Researcher: The target is a GCN5-related N-acetyltransferase from Aurantimonadaceae.

Target sequence: MRDELICAGDDDEELRTRRLALRTPTVADAPVIARHLSDYDVVSMLSRVPWPYEMEDAEDFLREIASRPENAIFAITLRETGDLIGICGLHRAQNGRAELGYWLAQDFWGAGYGTEAVQKLIDYGFEILKLGRIDVSCRVVNDASRHLIRKCGFAFVGPGMIESLASGRVASEHYMLDKCSWRSIRMWGR

Starting minibinder: MLSEETKKRFKVFDEWFEENPNFPPPYDDFYKSIKDYVSKRLNIDDDEFREYMKEYMYYVEENK

A model of the two together, with the target as the first chain:
Amino acid sequence: MRDELICAGDDDEELRTRRLALRTPTVADAPVIARHLSDYDVVSMLSRVPWPYEMEDAEDFLREIASRPENAIFAITLRETGDLIGICGLHRAQNGRAELGYWLAQDFWGAGYGTEAVQKLIDYGFEILKLGRIDVSCRVVNDASRHLIRKCGFAFVGPGMIESLASGRVASEHYMLDKCSWRSIRMWGR
Amino acid sequence: MLSEETKKRFKVFDEWFEENPNFPPPYDDFYKSIKDYVSKRLNIDDDEFREYMKEYMYYVEENK
């Protein structure tokens, strides 16, 4: 059974899971994003998030989302409270590919929220955006992200290096999921 | 403990990053670019590059 998909008229796009609503971030989200990203344990594992993270960085991020409609970027919110607990998205690339990125505020780690959000985003990417392939990476030291990535069905592509805004040059692992593999995972009862 | 020869070879990796400070994913374009550069500069094949890349990754993380 497919999870509930809600397409709010012309103004909103929202994806729903059992516990989460993935919605378009707005400028009003800047303070909560900045608060969550004042946590070095979160930011040090990300490649595109600067450190220290300032309110202006959150505002710039939100303006950039609005200026790049080809990307699908969502606030991860709890359905019960409306609280923003993270961000996830697909950054479109050429040839039907996109790079997946996500983070959760540290208080929300270890409860399956990341897997729940990322699985929904993957389905959206293949079903709605008609992608052929999704790529994702993590730092070699990020065991939690590696576990999530593998649990979501991504296959290891190889080692790599990233110039991270917060951490400088870091060693990374790169993964991919193509549409055929995604369909196979869906068949076996997600 | 890395040999001095290996450390000199790592400078070729560092040169690539200095010349490509904003080179972003996706992985295929990144890996091919650094592989082609390093393999040409060091006159090595793909298997040798993979070994040096693994050693370089370890070296970078050790110096964090």

Modeller: Every structure and binding outcome here is a computed prediction, with no experimental measurement behind it.

Researcher: What does R50F do, in the binder's helix 3?

Modeller: The starting design has no reliable placement, so Arg50's contacts are unknown. The mutant ranks better and becomes the baseline. Phe50 rests on target Pro159, whose nonpolar ring probably suits an aromatic partner better than a charged one.

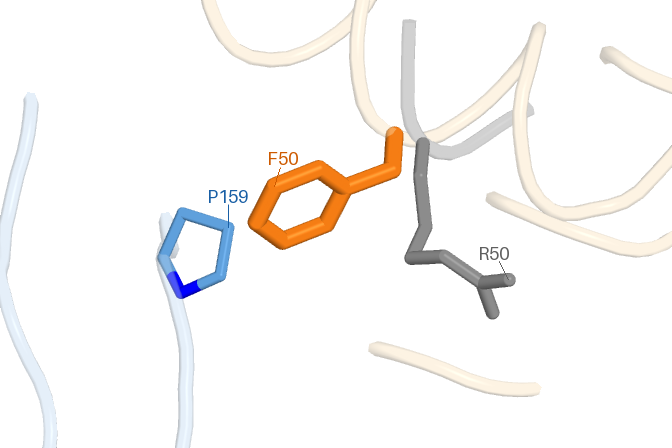
R50F beside target Pro159, with the old side chain gray, the new one orange and the target's residues blue. The close-ups each come from a single predicted structure, whose polar contacts are dashed; the discussion ignores those that don't recur across predictions.

Researcher: And Y27A/V60Q?

Modeller: Binder Tyr27, in helix 2, lies against target Val157, Gly158, Pro159 and His174, and hydrogen-bonds to Pro159's backbone. Val60, in helix 3, touches target Met161 and Arg169. Predicted affinity falls sharply, and no dependable pose remains. Losing the ring or putting a polar group beside Met161 could each be responsible.

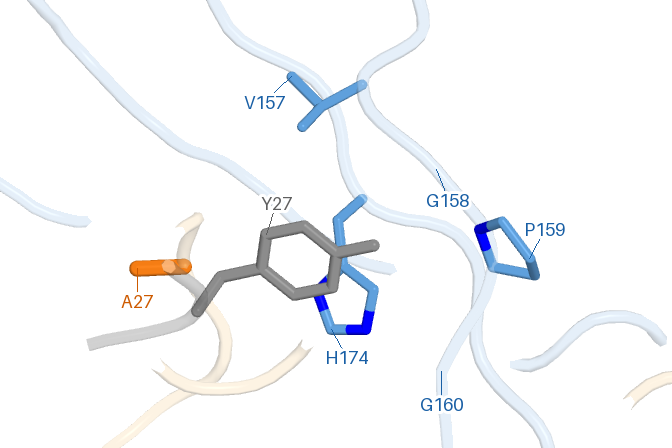
Y27A with target Val157, Gly158, Pro159, Gly160 and His174.

Researcher: What about F30M in helix 2?

Modeller: Binder Phe30 covers target Gly160 and Met161. The mutant ranks worse and cannot be placed with confidence. Glycine leaves the target's backbone exposed, and a flat ring probably covers it better than a flexible chain.

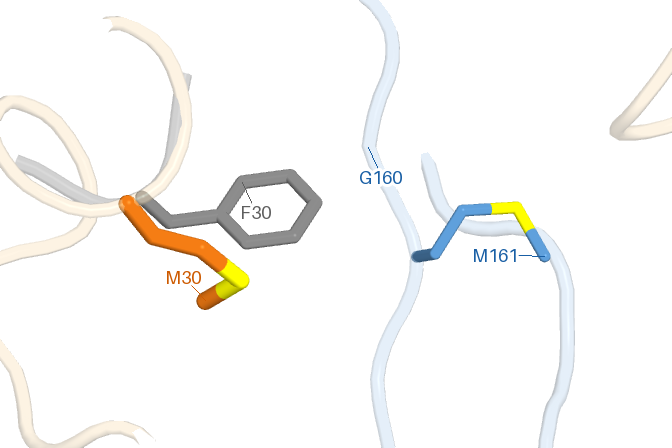
F30M laid onto the baseline's pose, with target Gly160 and Met161.

Researcher: How does D14W/F17A fare in helix 1?

Modeller: Binder Asp14 forms a salt bridge with target Arg169, while Phe17 leans on target Met161 and Arg169. The mutant is far inferior by the score, and its pose is uncertain. A charge pair and aromatic packing go together, so neither can be singled out.

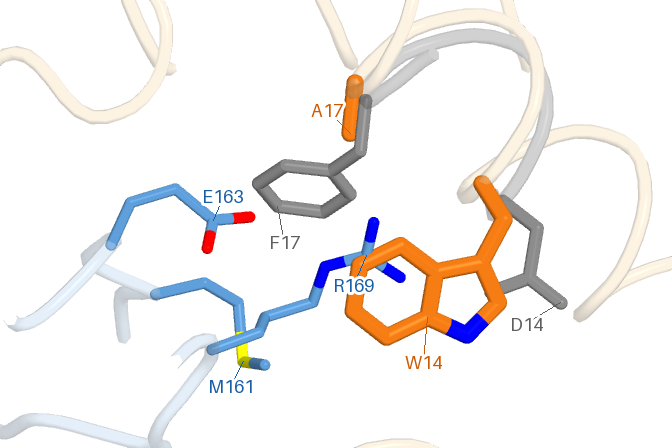
D14W/F17A laid onto the baseline's pose, with target Met161, Glu163 and Arg169.

Researcher: What happens with F50R/M57A in helix 3?

Modeller: Both binder residues touch target Pro159, and Met57 also reaches target Met161 and Ala171. The mutant is predicted to bind much worse, with no settled pose. Restoring Arg50 undoes the earlier gain and may be enough to explain this, leaving the effect of M57A unresolved.

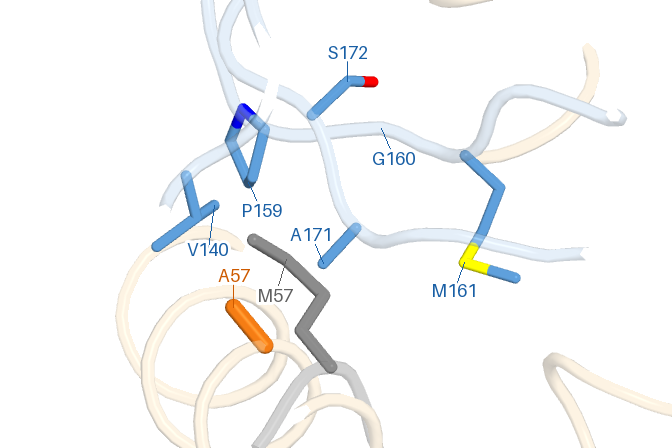
M57A with nearby target residues, including Pro159, Met161 and Ala171.

Researcher: And P25M/M53L?

Modeller: Binder Pro25 sits in a loop without a consistent target contact, while Met53, in helix 3, meets target Pro159 and Gly160. Predicted affinity rises, and both changes enter the baseline. Met25 finds no regular partner either, and Leu53 keeps only Pro159. Binder Pro24 now reaches target Glu163, and binder Met57 reaches target Gly160. The binder may seat itself more favorably, but neither change can take the credit alone.

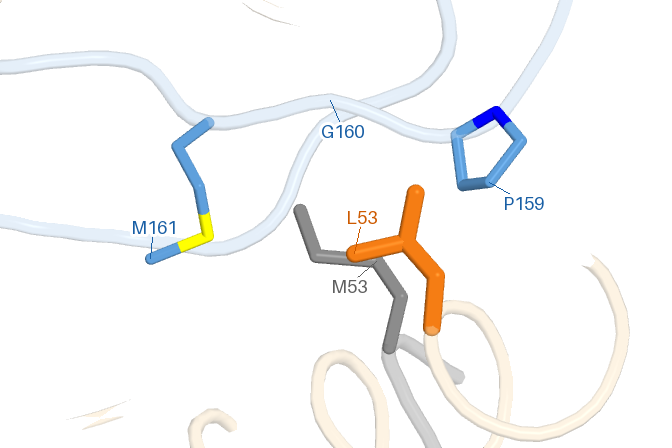
M53L with target Pro159, Gly160 and Met161.

Researcher: What does M57A do by itself?

Modeller: Binder Met57 currently touches target Gly160, Met161 and Ala171. The mutant is superior by the score and becomes the baseline. Ala57 keeps only Ala171, while binder Phe50 gains target Gly158. A small side chain may let the helix settle against the target's strands. This also points toward F50R as the problem in the earlier pair, although the baseline differs.

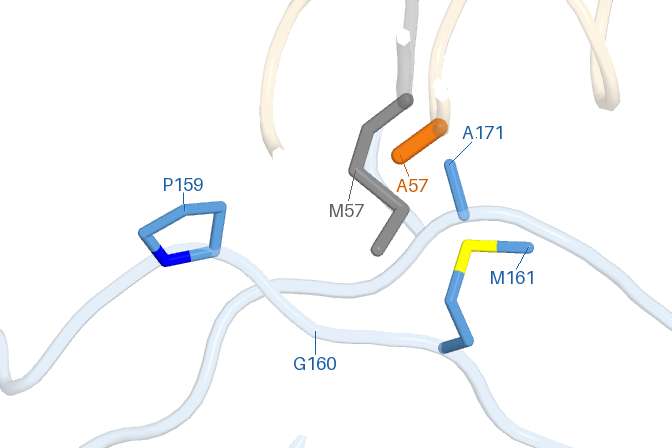
M57A with target Pro159, Gly160, Met161 and Ala171.

Researcher: How about F17H/D28G?

Modeller: Binder Phe17 lies on target Met161 and Arg169, and Asp28, in helix 2, forms salt bridges with target Arg97 and Arg133. The mutant ranks far worse. His17 touches and hydrogen-bonds to Arg169 but leaves Met161, and Gly28 has no lasting contact. Binder Asp14 and Tyr56 gain polar links to Arg169, which apparently cannot make up for the lost packing, the lost salt bridges or a helix loosened by glycine.

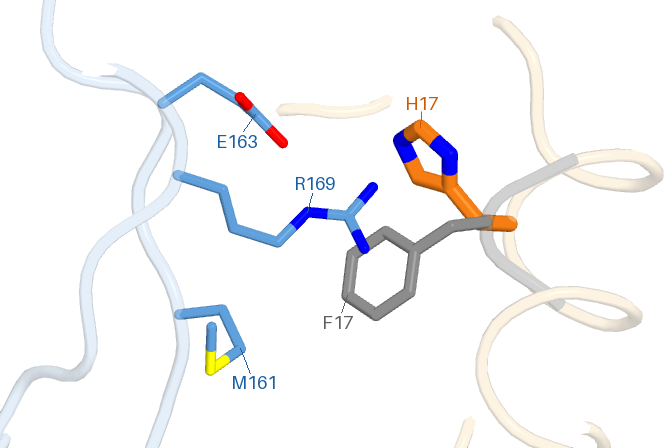
F17H with target Met161, Glu163 and Arg169.

Researcher: What comes of K54G in helix 3?

Modeller: Binder Lys54 rests against target Pro159. The mutant ranks about the same, so the baseline stays. Gly54 only grazes Pro159, suggesting that the lysine's contact contributes little.

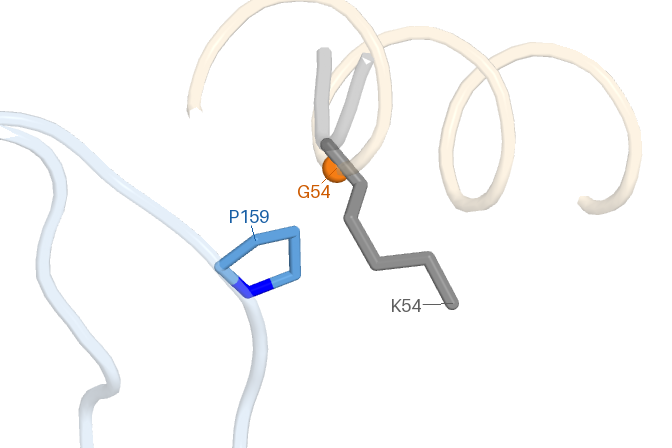
K54G beside target Pro159.

Researcher: And P24Y/Y31L?

Modeller: Binder Pro24, in the loop, touches target Glu163, and Tyr31, in helix 2, just brushes target Pro159. Predicted affinity is essentially unchanged, and neither change is kept. Tyr24 adds target Arg48 to Glu163, Leu31 remains peripheral, and binder Phe50 loses target Gly158. These positions may be tolerant, or the effects may cancel.

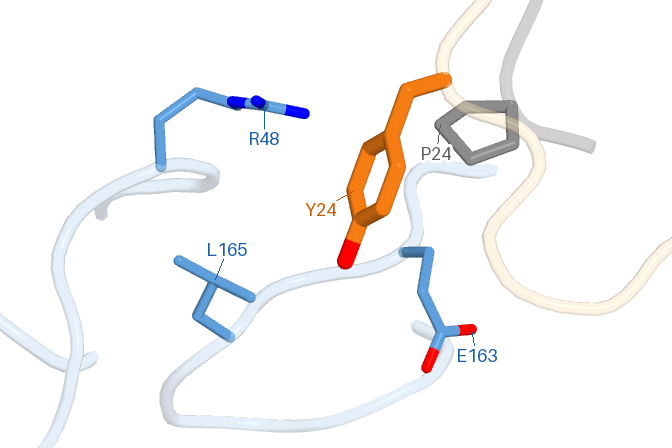
P24Y with target Arg48, Glu163 and Leu165.

Researcher: What does F30I/K64R do?

Modeller: Binder Phe30 covers target Gly160 and Met161. Lys64, at the binder's end, touches target Val170 and lies near the like charge of target Arg139. Predicted affinity falls steeply, leaving no trustworthy pose. Losing the ring fits the F30M result, though Arg64, still positive, may also contribute.

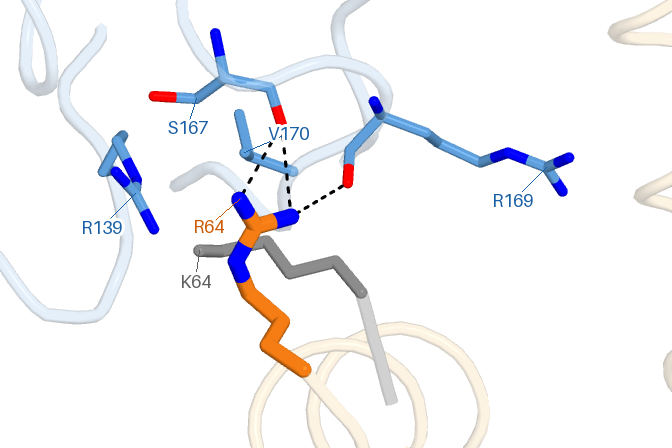
K64R with target Arg139, Ser167, Arg169 and Val170.

Researcher: What about F17L, where the binder's ring meets target Met161 and Arg169?

Modeller: It is predicted to bind much worse. Leu17 keeps Arg169 but misses Met161. Binder Phe23 also loses target Ile162, and binder Tyr58 loses target Val140. Being hydrophobic seems insufficient here: phenylalanine's size and reach probably matter, which fits the alanine and histidine mutants too.

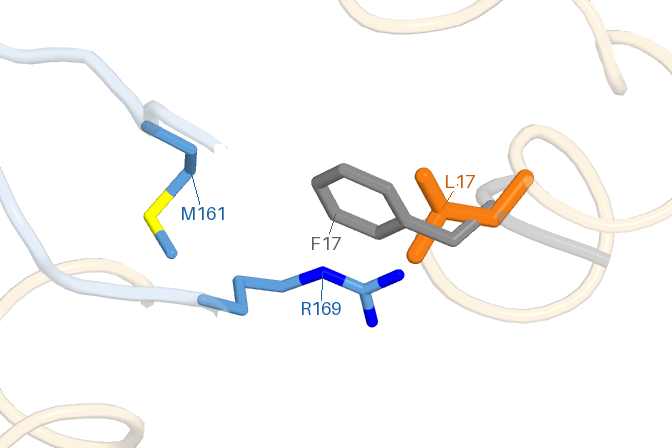
F17L with target Met161 and Arg169.

Researcher: How does D28W/E61V fare?

Modeller: Binder Asp28 pairs with target Arg97 and Arg133. Glu61, in helix 3, forms a salt bridge with target Arg139, lies against target Val140, Val141 and Ala171, and hydrogen-bonds to Ala171's backbone. The mutant is far inferior by the score and has no reliable placement. Each change removes an acid facing arginine, so either could be costly.

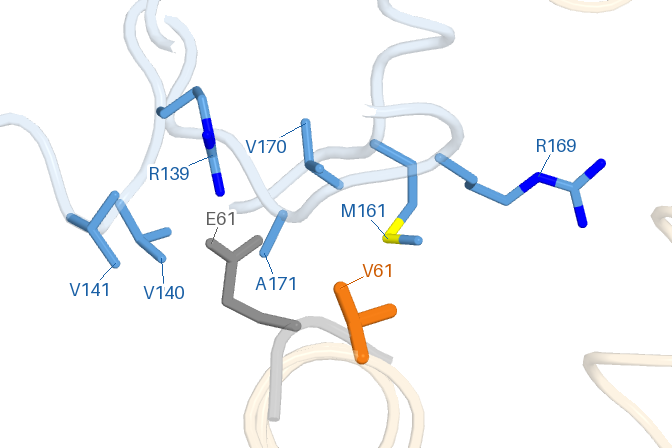
E61V laid onto the baseline's pose, with target residues including Arg139, Val140, Val141 and Ala171.

Researcher: And K54G/V60F?

Modeller: Binder Lys54 touches target Pro159, and Val60 touches target Met161 and Arg169. The mutant is predicted to bind better, and both changes join the baseline. Gly54 hardly reaches Pro159, while Phe60 keeps valine's partners. Binder Phe23 trades target Glu163 for Arg169, and binder Ala57 leaves target Ala171. Since K54G alone is neutral on the same baseline, V60F probably supplies the gain, perhaps by covering those long side chains more fully.

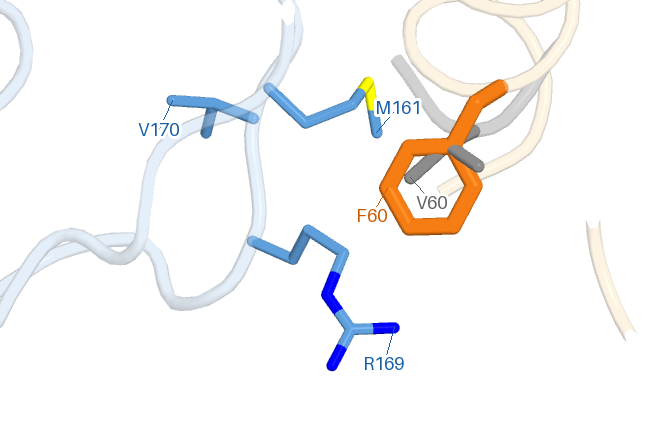
V60F with target Met161, Arg169 and Val170.

Researcher: What does F30M do on this baseline, where Phe30 still covers target Gly160 and Met161?

Modeller: It ranks far worse. Met30 keeps the same partners, and binder Phe13 and Tyr56 even gain target Met161, so the contacts do not explain the drop. A need for a flat, rigid side chain would fit both methionine mutants and the isoleucine one.

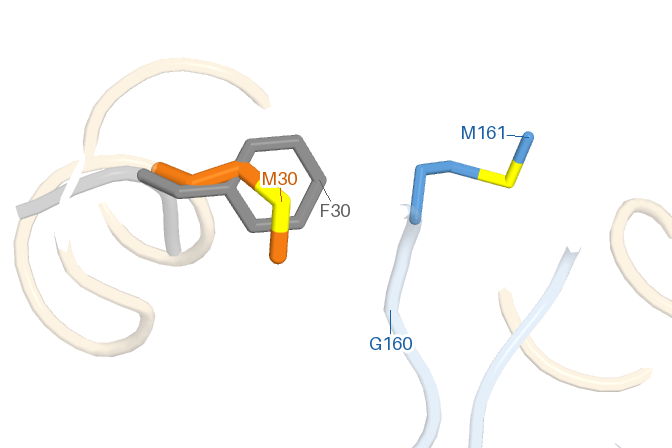
F30M with target Gly160 and Met161.

Researcher: How about E61I?

Modeller: Binder Glu61 links to target Arg139 and the Ala171 backbone while touching target Val140 and Val141. Predicted affinity falls a long way. Ile61 instead meets target Met161, Arg169 and Val170, and binder Lys64 loses Val170. Nonpolar packing apparently cannot replace the carboxylate's salt bridge and hydrogen bond, consistent with the mutant carrying E61V.

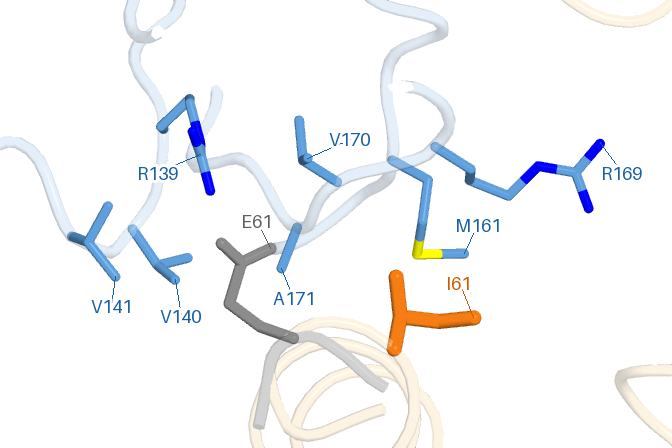
E61I with target residues including Arg139, Met161, Arg169, Val170 and Ala171.

Researcher: And K64E?

Modeller: Binder Lys64 sits near positive target Arg139, touches target Val170 and hydrogen-bonds to the backbone of target Ser167. The mutant is inferior by the score. Glu64 makes no persistent contact. Glutamate cannot donate that hydrogen bond, and the lysine's contacts probably outweigh any repulsion.

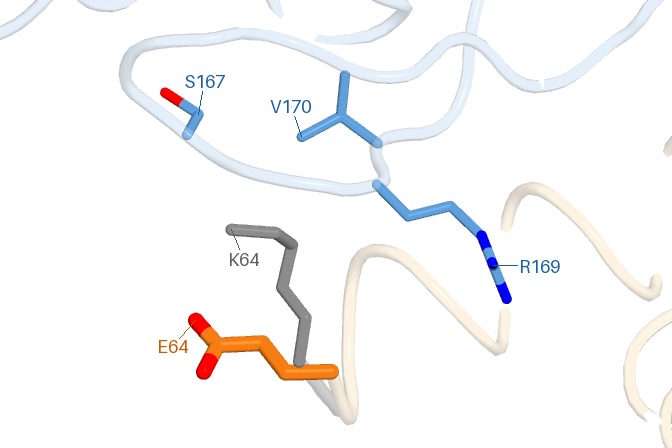
K64E with target Ser167, Arg169 and Val170.

Researcher: What happens with L53Y, where the binder's leucine rests on target Pro159?

Modeller: It is predicted to bind far worse. Tyr53 touches target Pro159 and Gly160, and some contacts appear elsewhere, but binder Phe50 loses target Gly158 and binder Phe23 loses target Ile162. The bulky ring may disturb how its neighbors sit.

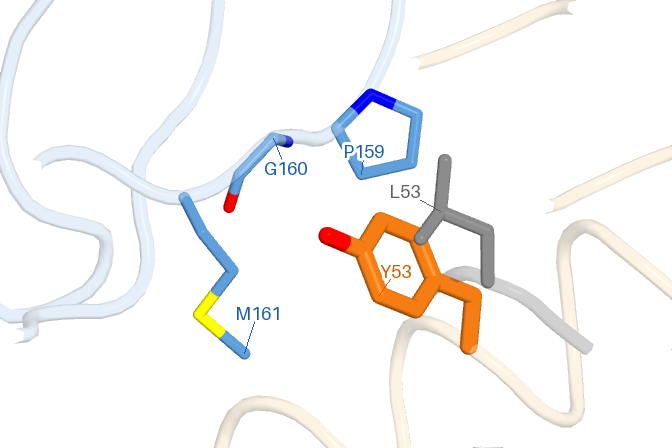
L53Y with target Pro159, Gly160 and Met161.

Researcher: Which design is best overall?

Modeller: The one carrying P25M/R50F/M53L/K54G/M57A/V60F. It ranks far better than the start, and its interface is predicted with confidence.

Final sequence: MLSEETKKRFKVFDEWFEENPNFPMPYDDFYKSIKDYVSKRLNIDDDEFFEYLGEYAYYFEENK

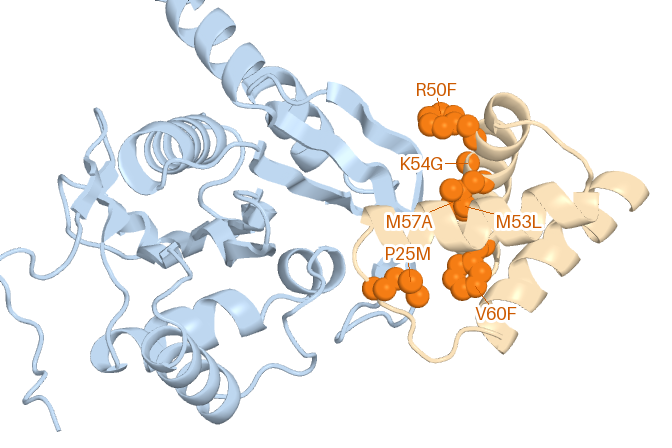
The whole final complex, with the target pale blue, the binder pale orange and side chains that differ from the start as orange spheres.

Researcher: What does this target want from a binder?

Modeller: The predictions favor aromatic cover over its exposed strands. Binder Tyr27, Phe50 and Leu53 gather around target Pro159, with Tyr27 also hydrogen-bonding to the backbone there. Binder Phe17, Phe23, Phe30 and Phe60 surround target Met161, and all but Phe30 also meet target Arg169. Beside these rings, the favored design has a modest leucine at binder position 53 and a small alanine at 57, while 54 tolerates glycine.

They also favor polar anchors around that patch. The clearest is binder Glu61, against target Arg139 and the Ala171 backbone. Binder Lys64 reaches the backbone of target Ser167. Binder Asp28 pairs with target Arg97, and binder Tyr58 hydrogen-bonds to target Glu173, though no mutant isolates either.

On the binder, the predictions argue against giving up phenylalanine at 17 or 30, and against arginine at 50, tyrosine at 53, a hydrophobic residue at 61 or a reversed charge at 64. Extra contacts elsewhere are not expected to make up for such changes.